# Mutations in a minibinder against adenylate kinase

Target adenylate kinase sequence: MRILLFGPQGAGKGTIGAMMVDKYGIPLIGTGQMLRDAIKEETELGKTAKGYMDKGNLVPAELVAGIVNERVQKENKGYILDGFPRNLEQAEMFDQMDDVDYIIVFEVPKDMSLYRLSGRRTCKECGAVYNVNPDGFPHPKEEGRCDKCGGELIQRDDDKPEAIEQRLKTYQRETKPILERYKHKVFTLDATLPVDQIFEKTTEIIDKKEARK

Starting binder sequence: SNDMSDDILLDRLIELNLIVTYLKDDSDPDDEEIKEEIAYYQQRYENFYPKHRDQIARIFAKFQ

Here is the predicted structure of the unmutated complex.
Amino acid sequence: MRILLFGPQGAGKGTIGAMMVDKYGIPLIGTGQMLRDAIKEETELGKTAKGYMDKGNLVPAELVAGIVNERVQKENKGYILDGFPRNLEQAEMFDQMDDVDYIIVFEVPKDMSLYRLSGRRTCKECGAVYNVNPDGFPHPKEEGRCDKCGGELIQRDDDKPEAIEQRLKTYQRETKPILERYKHKVFTLDATLPVDQIFEKTTEIIDKKEARK
Amino acid sequence: SNDMSDDILLDRLIELNLIVTYLKDDSDPDDEEIKEEIAYYQQRYENFYPKHRDQIARIFAKFQ
Repeated sequence: MRILLFGPQGAGKGTIGAMMVDKYGIPLIGTGQMLRDAIKEETELGKTAKGYMDKGNLVPAELVAGIVNERVQKENKGYILDGFPRNLEQAEMFDQMDDVDYIIVFEVPKDMSLYRLSGRRTCKECGAVYNVNPDGFPHPKEEGRCDKCGGELIQRDDDKPEAIEQRLKTYQRETKPILERYKHKVFTLDATLPVDQIFEKTTEIIDKKEARK
Repeated sequence: SNDMSDDILLDRLIELNLIVTYLKDDSDPDDEEIKEEIAYYQQRYENFYPKHRDQIARIFAKFQ
């Protein structure tokens, strides 16, 4: 079972993805995670990517696609993929690697993404994520402090309004042609709903489709 | 803040690097809006990397 996740920052995509991992027993794989794993495991492509980044150079798009290909070829039970493909060329390359079953798109209005991300705080020590909005979750027990390690909670520079607006614009531009390419496999979810309802709807779609295979 | 953990810094480095890579890979050379998006993220990456260069070097020294 091969699933792609799409959604802007603040749509809750990571939370739902983690719940899908627990339900279906398949990994949630991000392109950033694949790159970290390749570097740590010292694969040939990982060593090459490390060489680029250690010098402050950009990792070539072809190298990223090669790392994705190596990773997906090892997954015989399926996967949930986040952050790839990011353009039509990568979508064409992915079609040569594997056949996607479902594309789950989390939709949220821009102003709700801005609101949710404005309250996001990240522990600078362990990376734990909190939300300080009145309706945010998880809320830190002590203001400005991580519940897990006691570290300082910060607002990342890319969680500030101007950075969020740019990321949302980029997301819309890159995603539109990809969703058109796969339109018969796309399932759109209202990410303004509570997390449990989003997850219930996601699993209803998948379970119904899997039952008909 | 200047005191990000190694894991958080590596995540940020990878994220910023890949954003620029993908935009350049998908760019129409005649599309001015994409050029502006690339310039925006390229500038953020070029500010980020030198600021954290020593920590980045230490992180990558661990993966031998």

Every structure and every effect on binding reported here came from computation rather than experiment.

## Design 1: T21Y, Y22H, Y40Q and F60Y

In the starting binder, Thr21 hydrogen-bonded to the backbone of target Val59, while Tyr22, Tyr40 and Phe60 lay against target residues including Arg86, Gln166 and Met53, respectively. The variant was predicted to perform far worse than the start. It had no reliable pose, so no single mutation could be blamed.

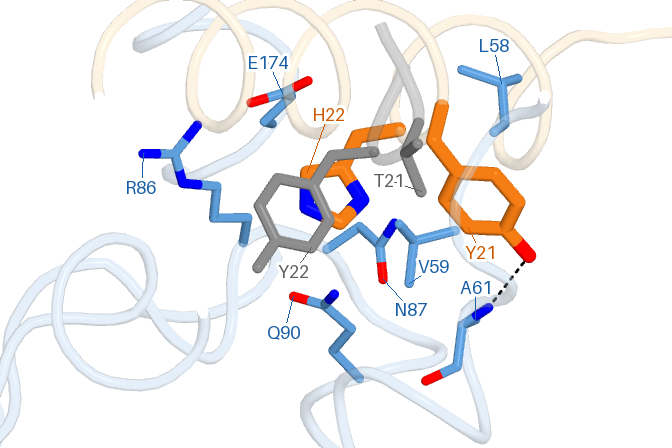
Y22H and T21Y near target Val59, Ala61 and Arg86, with old side chains gray, new ones orange and target residues blue. Throughout, dashed lines are the polar contacts of just the one model drawn; the text follows the consensus of the predictions, so the two can differ.

## Design 2: D3N, L10Q, E15F and K24L

Binder Glu15 formed a salt bridge with target Arg156, Leu10 and Lys24 touched target Arg36 and Leu58, respectively, and Asp3 was peripheral. These mutations were computed to hurt binding severely. The pose was uncertain, but phenylalanine could not have preserved the salt bridge, which may have contributed.

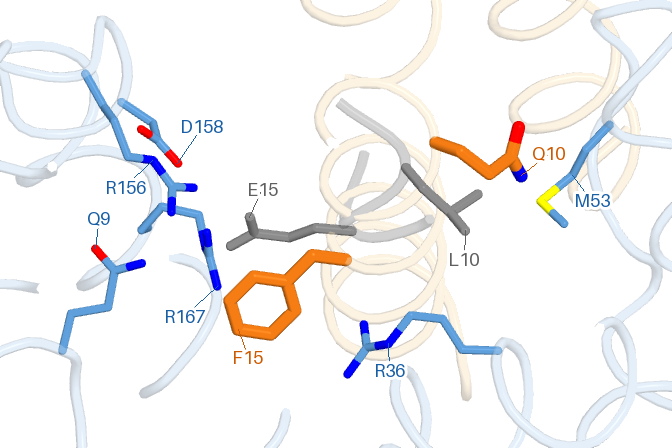
E15F and L10Q overlaid on the earlier pose, near target Arg36, Arg156 and Asp158.

## Design 3: Y41W and R44M

On the binder's second helix, Tyr41 rested against target Gln166 and Arg167 and hydrogen-bonded to their backbone, while Arg44 only grazed target Asp157, Asp158 and Ala163. With Y41W and R44M, the binder was expected to bind more tightly, and it became the current lead.

Trp41 gave up the hydrogen bonds but extended its packing to target Ala163, whereas Met44 remained marginal. Elsewhere, binder Glu33 gained a salt bridge with target Lys169, and several packing contacts came or went. The larger indole may have covered the target helix better, although neither mutation was tested alone.

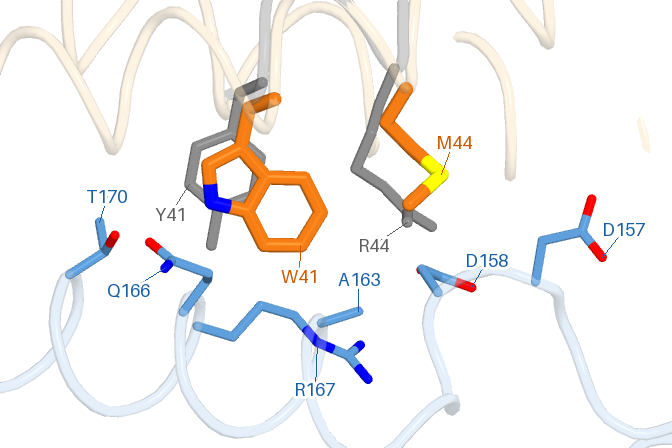
Y41W and R44M beside target Asp157, Ala163, Gln166 and Arg167.

## Design 4: D11E, E37Q, Y40F and F60L

Binder Asp11 and Glu37 formed salt bridges with target Arg36 and Arg173, respectively. Tyr40 hydrogen-bonded to the backbone of target Ala163, and Phe60 nestled among target Ile39, Lys50, Met53 and Asp54. The variant fell far below the current lead in predicted binding and could not be placed reliably. Though conservative, the mutations removed a charge, a hydroxyl and an aromatic ring, any of which might have mattered.

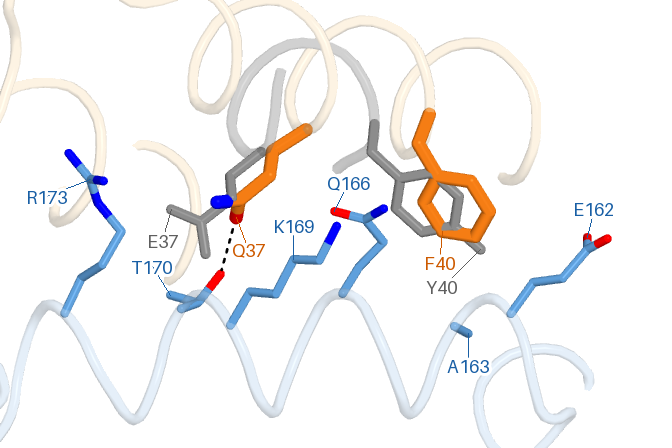
Y40F and E37Q near target Ala163, Gln166, Thr170 and Arg173.

## Design 5: D11Y and Y40A

Binder Asp11 paired with target Arg36, and Tyr40 covered target Glu162, Ala163 and Gln166. Replacing both greatly weakened modelled binding. No dependable pose emerged, perhaps because each binder helix lost an anchor.

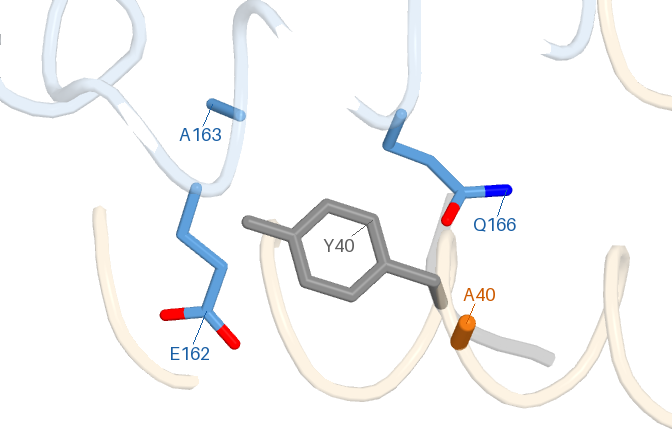
Y40A beside target Glu162, Ala163 and Gln166.

## Design 6: Y49R and K62R

Binder Tyr49 hydrogen-bonded to the backbone of target Asp54 and Gly56, whereas Lys62 scarcely reached target Glu42. With arginine at both positions, the binder was expected to bind far less tightly. Its placement was unresolved, leaving no contacts to explain the result.

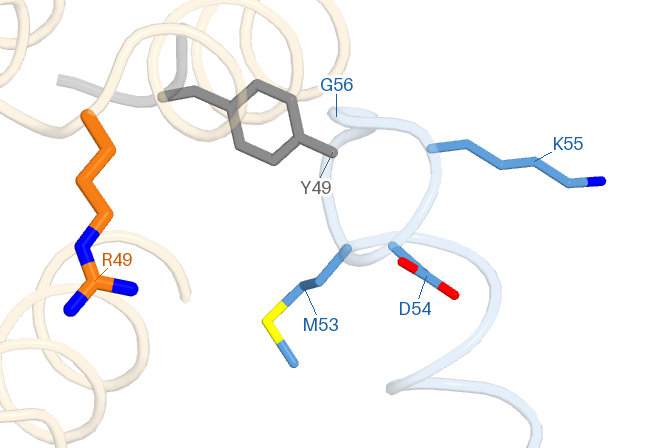
Y49R overlaid on the earlier pose, near target Met53, Asp54 and Gly56.

## Design 7: D7Q, L10R, I14V and N17F

Along the binder's first helix, Asp7 paired with target Lys40, Leu10 and Ile14 touched target Arg36, and Asn17 hydrogen-bonded to the backbone of target Asn57 and Val59. The variant was predicted to perform much worse than the current lead and lacked a credible pose. Added positive charge near a basic patch and the loss of the Asn17 amide were both plausible causes.

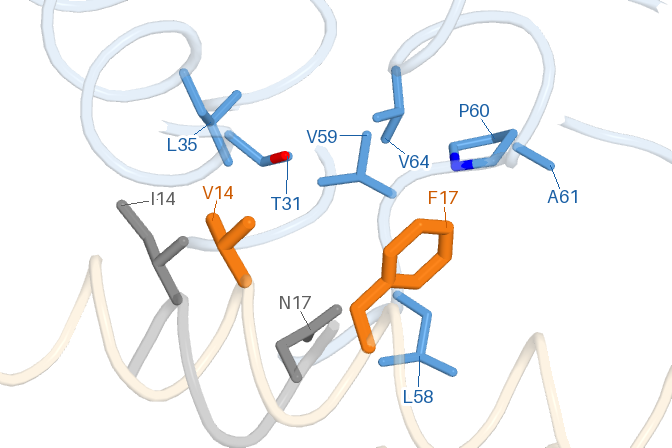
I14V and N17F near target Leu35, Leu58 and Val59.

## Design 8: E15D, L18E, L23I and Y40K

Binder Glu15 paired with target Arg156, Leu18 touched target Leu35, Leu23 met target Thr170, and Tyr40 lay over target Ala163. Together, the mutations sharply reduced predicted binding. New contacts could not be assigned, but placing charges at two packing positions probably carried a desolvation cost.

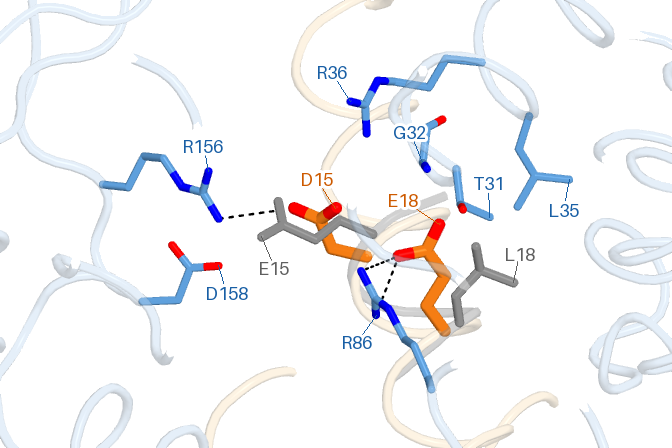
L18E and E15D near target Leu35, Arg86 and Arg156.

## Design 9: M4V, N17H, E37Y and K62L

Binder Met4 and Lys62 were peripheral, whereas Asn17 engaged the target backbone at Asn57 and Val59, and Glu37 bonded to target Thr170 and Arg173. With these mutations, much looser binding was expected. The pose was unreliable, possibly because rings could not reproduce the polar geometry of Asn17 and Glu37.

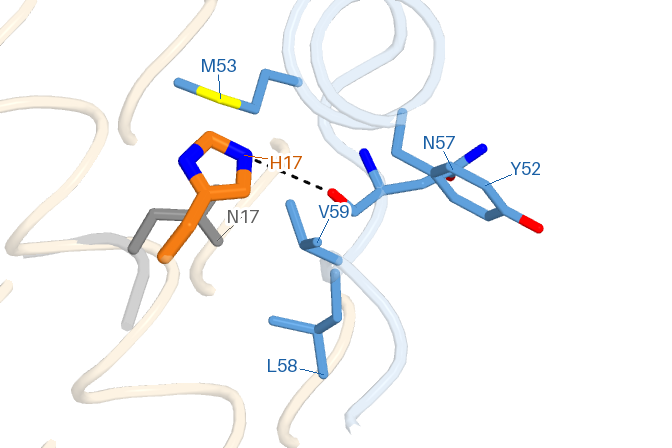
N17H beside target Asn57, Leu58 and Val59.

## Design 10: D25S and E37V

Binder Asp25 hydrogen-bonded to target Asn87 near the like charge of target Glu89, and Glu37 paired with target Arg173. Against the target, the variant was computed to fare far worse than the current lead. No trustworthy pose was found, and any relief of repulsion may have been outweighed by the loss of Glu37's carboxylate.

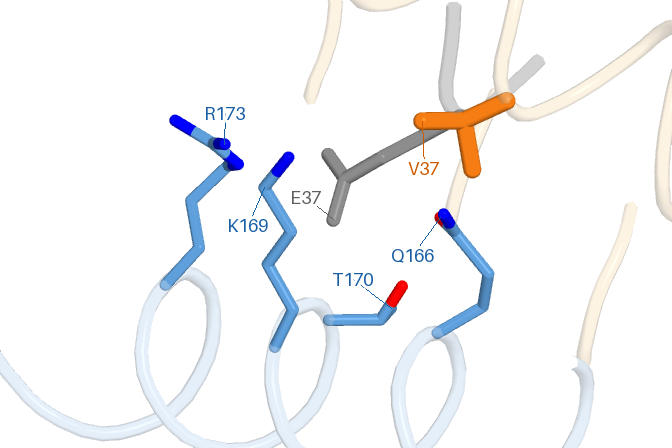
E37V overlaid on the earlier pose, near target Lys169, Thr170 and Arg173.

## Design 11: I8R, T21V, Y22Q and Y45T

Binder Ile8 touched target Cys126 and Gly127, Thr21 bonded to the backbone of target Val59, Tyr22 met target Arg86 and Gln90, and Tyr45 skimmed target Gly56. This set badly impaired predicted binding and left the pose undetermined. Valine resembles threonine but lacks its hydroxyl, making the bond to Val59 one possible casualty.

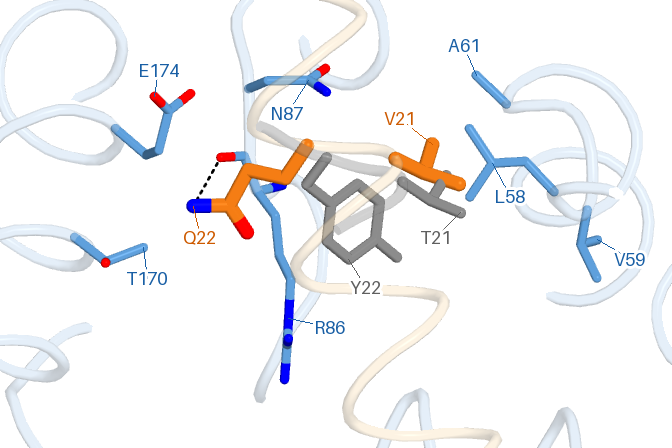
Y22Q and T21V near target Val59, Ala61 and Arg86.

## Design 12: L10A, F60E, F63E and Q64N

Binder Leu10 lay against target Arg36, Phe60 and Phe63 shared target Ile39 and Lys50, and Gln64 made only glancing contact. With these mutations, the binder was expected to bind much more weakly. None of the new residues held a stable target contact, suggesting that carboxylates were poor substitutes for aromatic packing, although L10A or Q64N could also have contributed.

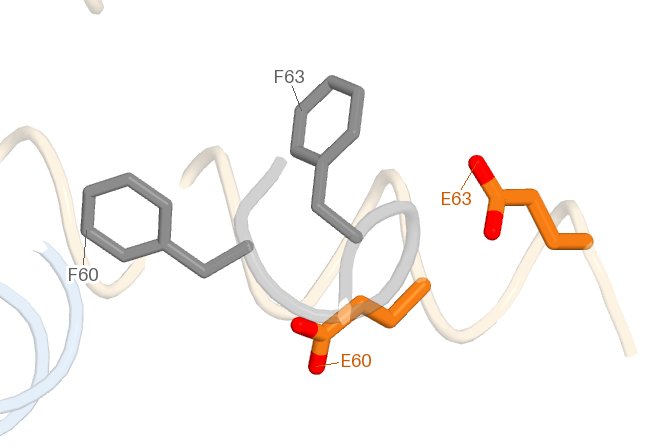
F60E and F63E, with the earlier binder superimposed on the new pose.

## Design 13: D25S, Y40F, Y49R and Q64S

Binder Asp25, Tyr40 and Tyr49 had hydrogen-bond partners in target Asn87, Ala163 and Asp54, respectively, while Gln64 sat at the margin. The variant was predicted to perform far below the current lead. The pose shifted, none of the new residues engaged the target consistently, and binder Phe60 lost its packing with target Ile39. Several disrupted hydrogen bonds may together have dislodged the binder.

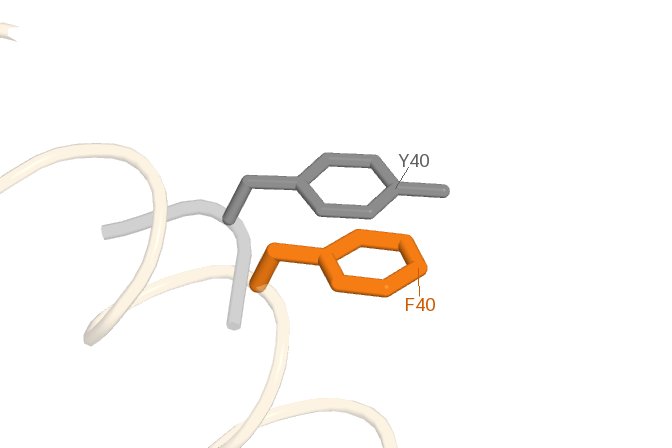
Y40F, with the earlier binder superimposed on the new pose.

## Design 14: N17L and I34W

Binder Asn17 hydrogen-bonded to the backbone of target Asn57 and Val59, and Ile34 leaned on target Arg173. This pair of mutations was computed to hurt binding greatly.

Leu17 packed against target Met53, Leu58 and Val59 without those hydrogen bonds, Trp34 still met Arg173, and binder Leu18 lost contact with target Leu35. Exposed backbone needs polar partners when buried, so packing probably could not replace the amide. That reading fitted the designs containing N17F and N17H, though none isolated the position.

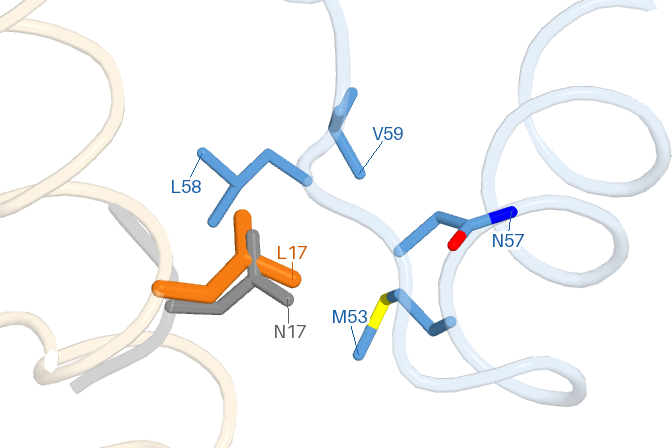
N17L beside target Met53, Asn57, Leu58 and Val59.

## Design 15: D11Q and E37D

Binder Asp11 and Glu37 were the salt-bridge partners of target Arg36 and Arg173, respectively. With one neutralized and the other shortened, far weaker binding was expected. The pose was again doubtful, but charge at position 11, reach at position 37, or both may have been required.

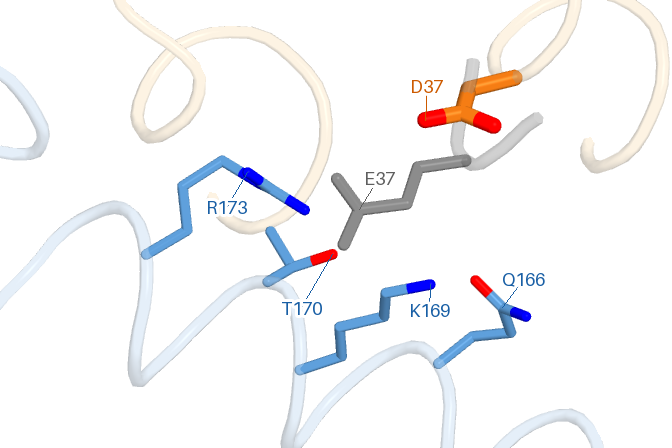
E37D overlaid on the earlier pose, near target Lys169, Thr170 and Arg173.

## Design 16: I8L, D26S, Y49R and F63Y

Binder Ile8 touched target Cys126 and Gly127, and Asp26 touched target Asn87. Tyr49 bonded to the backbone of target Asp54 and Gly56, while Phe63 covered target Ile39, Lys40 and Glu42. The variant was predicted to perform better than the current lead and replaced it.

Leu8 moved onto target Thr122 and Lys124, Ser26 made little contact, Arg49 hydrogen-bonded to the backbone of target Met53, and Tyr63 added packing against target Lys50. Binder Tyr22 regained target Val64, although Glu37 and Phe60 lost some contacts. The new packing, or removal of an acid near target Glu89 and Glu174, may have helped. Y49R had also appeared in two much poorer designs, so its own contribution remained unclear.

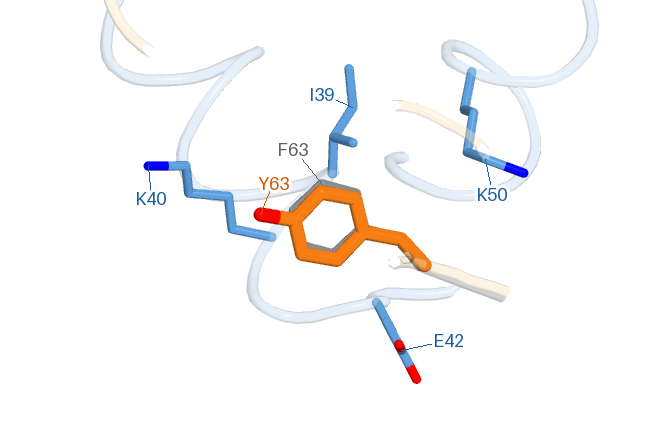
F63Y beside target Ile39, Lys40, Glu42 and Lys50.

## Design 17: Y22D and D28Y

Binder Tyr22 packed against target Val64, Arg86 and Gln90, whereas Asp28, in a binder loop, had no persistent target contact. The mutations left predicted binding essentially unchanged and were not carried forward.

Asp22 formed a salt bridge with Arg86 and a hydrogen bond to Gln90, Tyr28 remained unengaged, and binder Asp25 lost contact with target Ala61. Polar bonding apparently compensated for the lost aromatic packing.

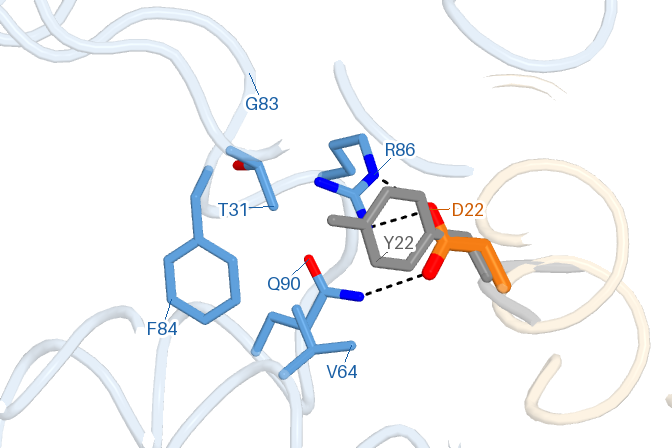
Y22D near target Val64, Arg86 and Gln90.

## The resulting binder

Design 16 was the best overall. It carried I8L, D26S, Y41W, R44M, Y49R and F63Y and was predicted to bind far better than the start, with a confidently modelled interface.

Final binder sequence: SNDMSDDLLLDRLIELNLIVTYLKDSSDPDDEEIKEEIAYWQQMYENFRPKHRDQIARIFAKYQ

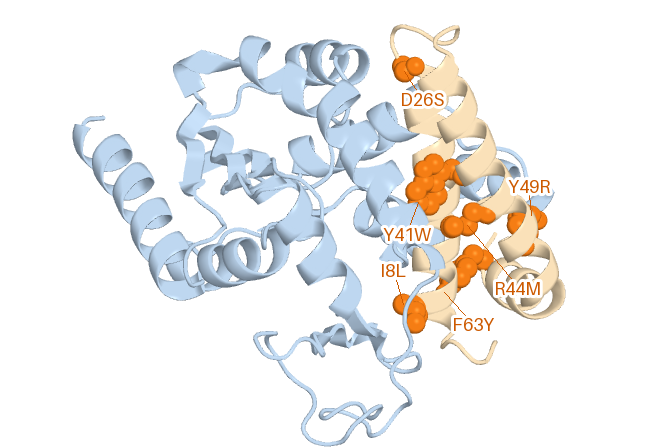
The final complex, with the target pale blue, the binder pale orange and side chains differing from the start as orange spheres.

## What the predictions favored

On the binder's first helix, the predictions favored acids facing target arginines: Asp11 opposite Arg36, and Glu15, in the final model, opposite Arg86 and Arg167. Binder Leu10, Ile14 and Leu18 supplied aliphatic packing around target Leu35 and Arg36, while the small polar side chains of Asn17 and Thr21 satisfied the target backbone around Val59. Position 22 accommodated either tyrosine or aspartate beside target Arg86.

On the second helix and tail, they favored Glu37 reaching target Thr170 and Arg173, Tyr40 and Trp41 covering the target helix around Ala163 and Gln166, and aromatic residues at positions 60 and 63 beside target Lys50.

They disfavored removing or shortening the acids paired with arginine, replacing the side chains at positions 17 and 21 with nonpolar or bulky ones, and introducing charge at positions 18, 40, 60 and 63. Because every design combined mutations, these preferences remained inferences from the series as a whole.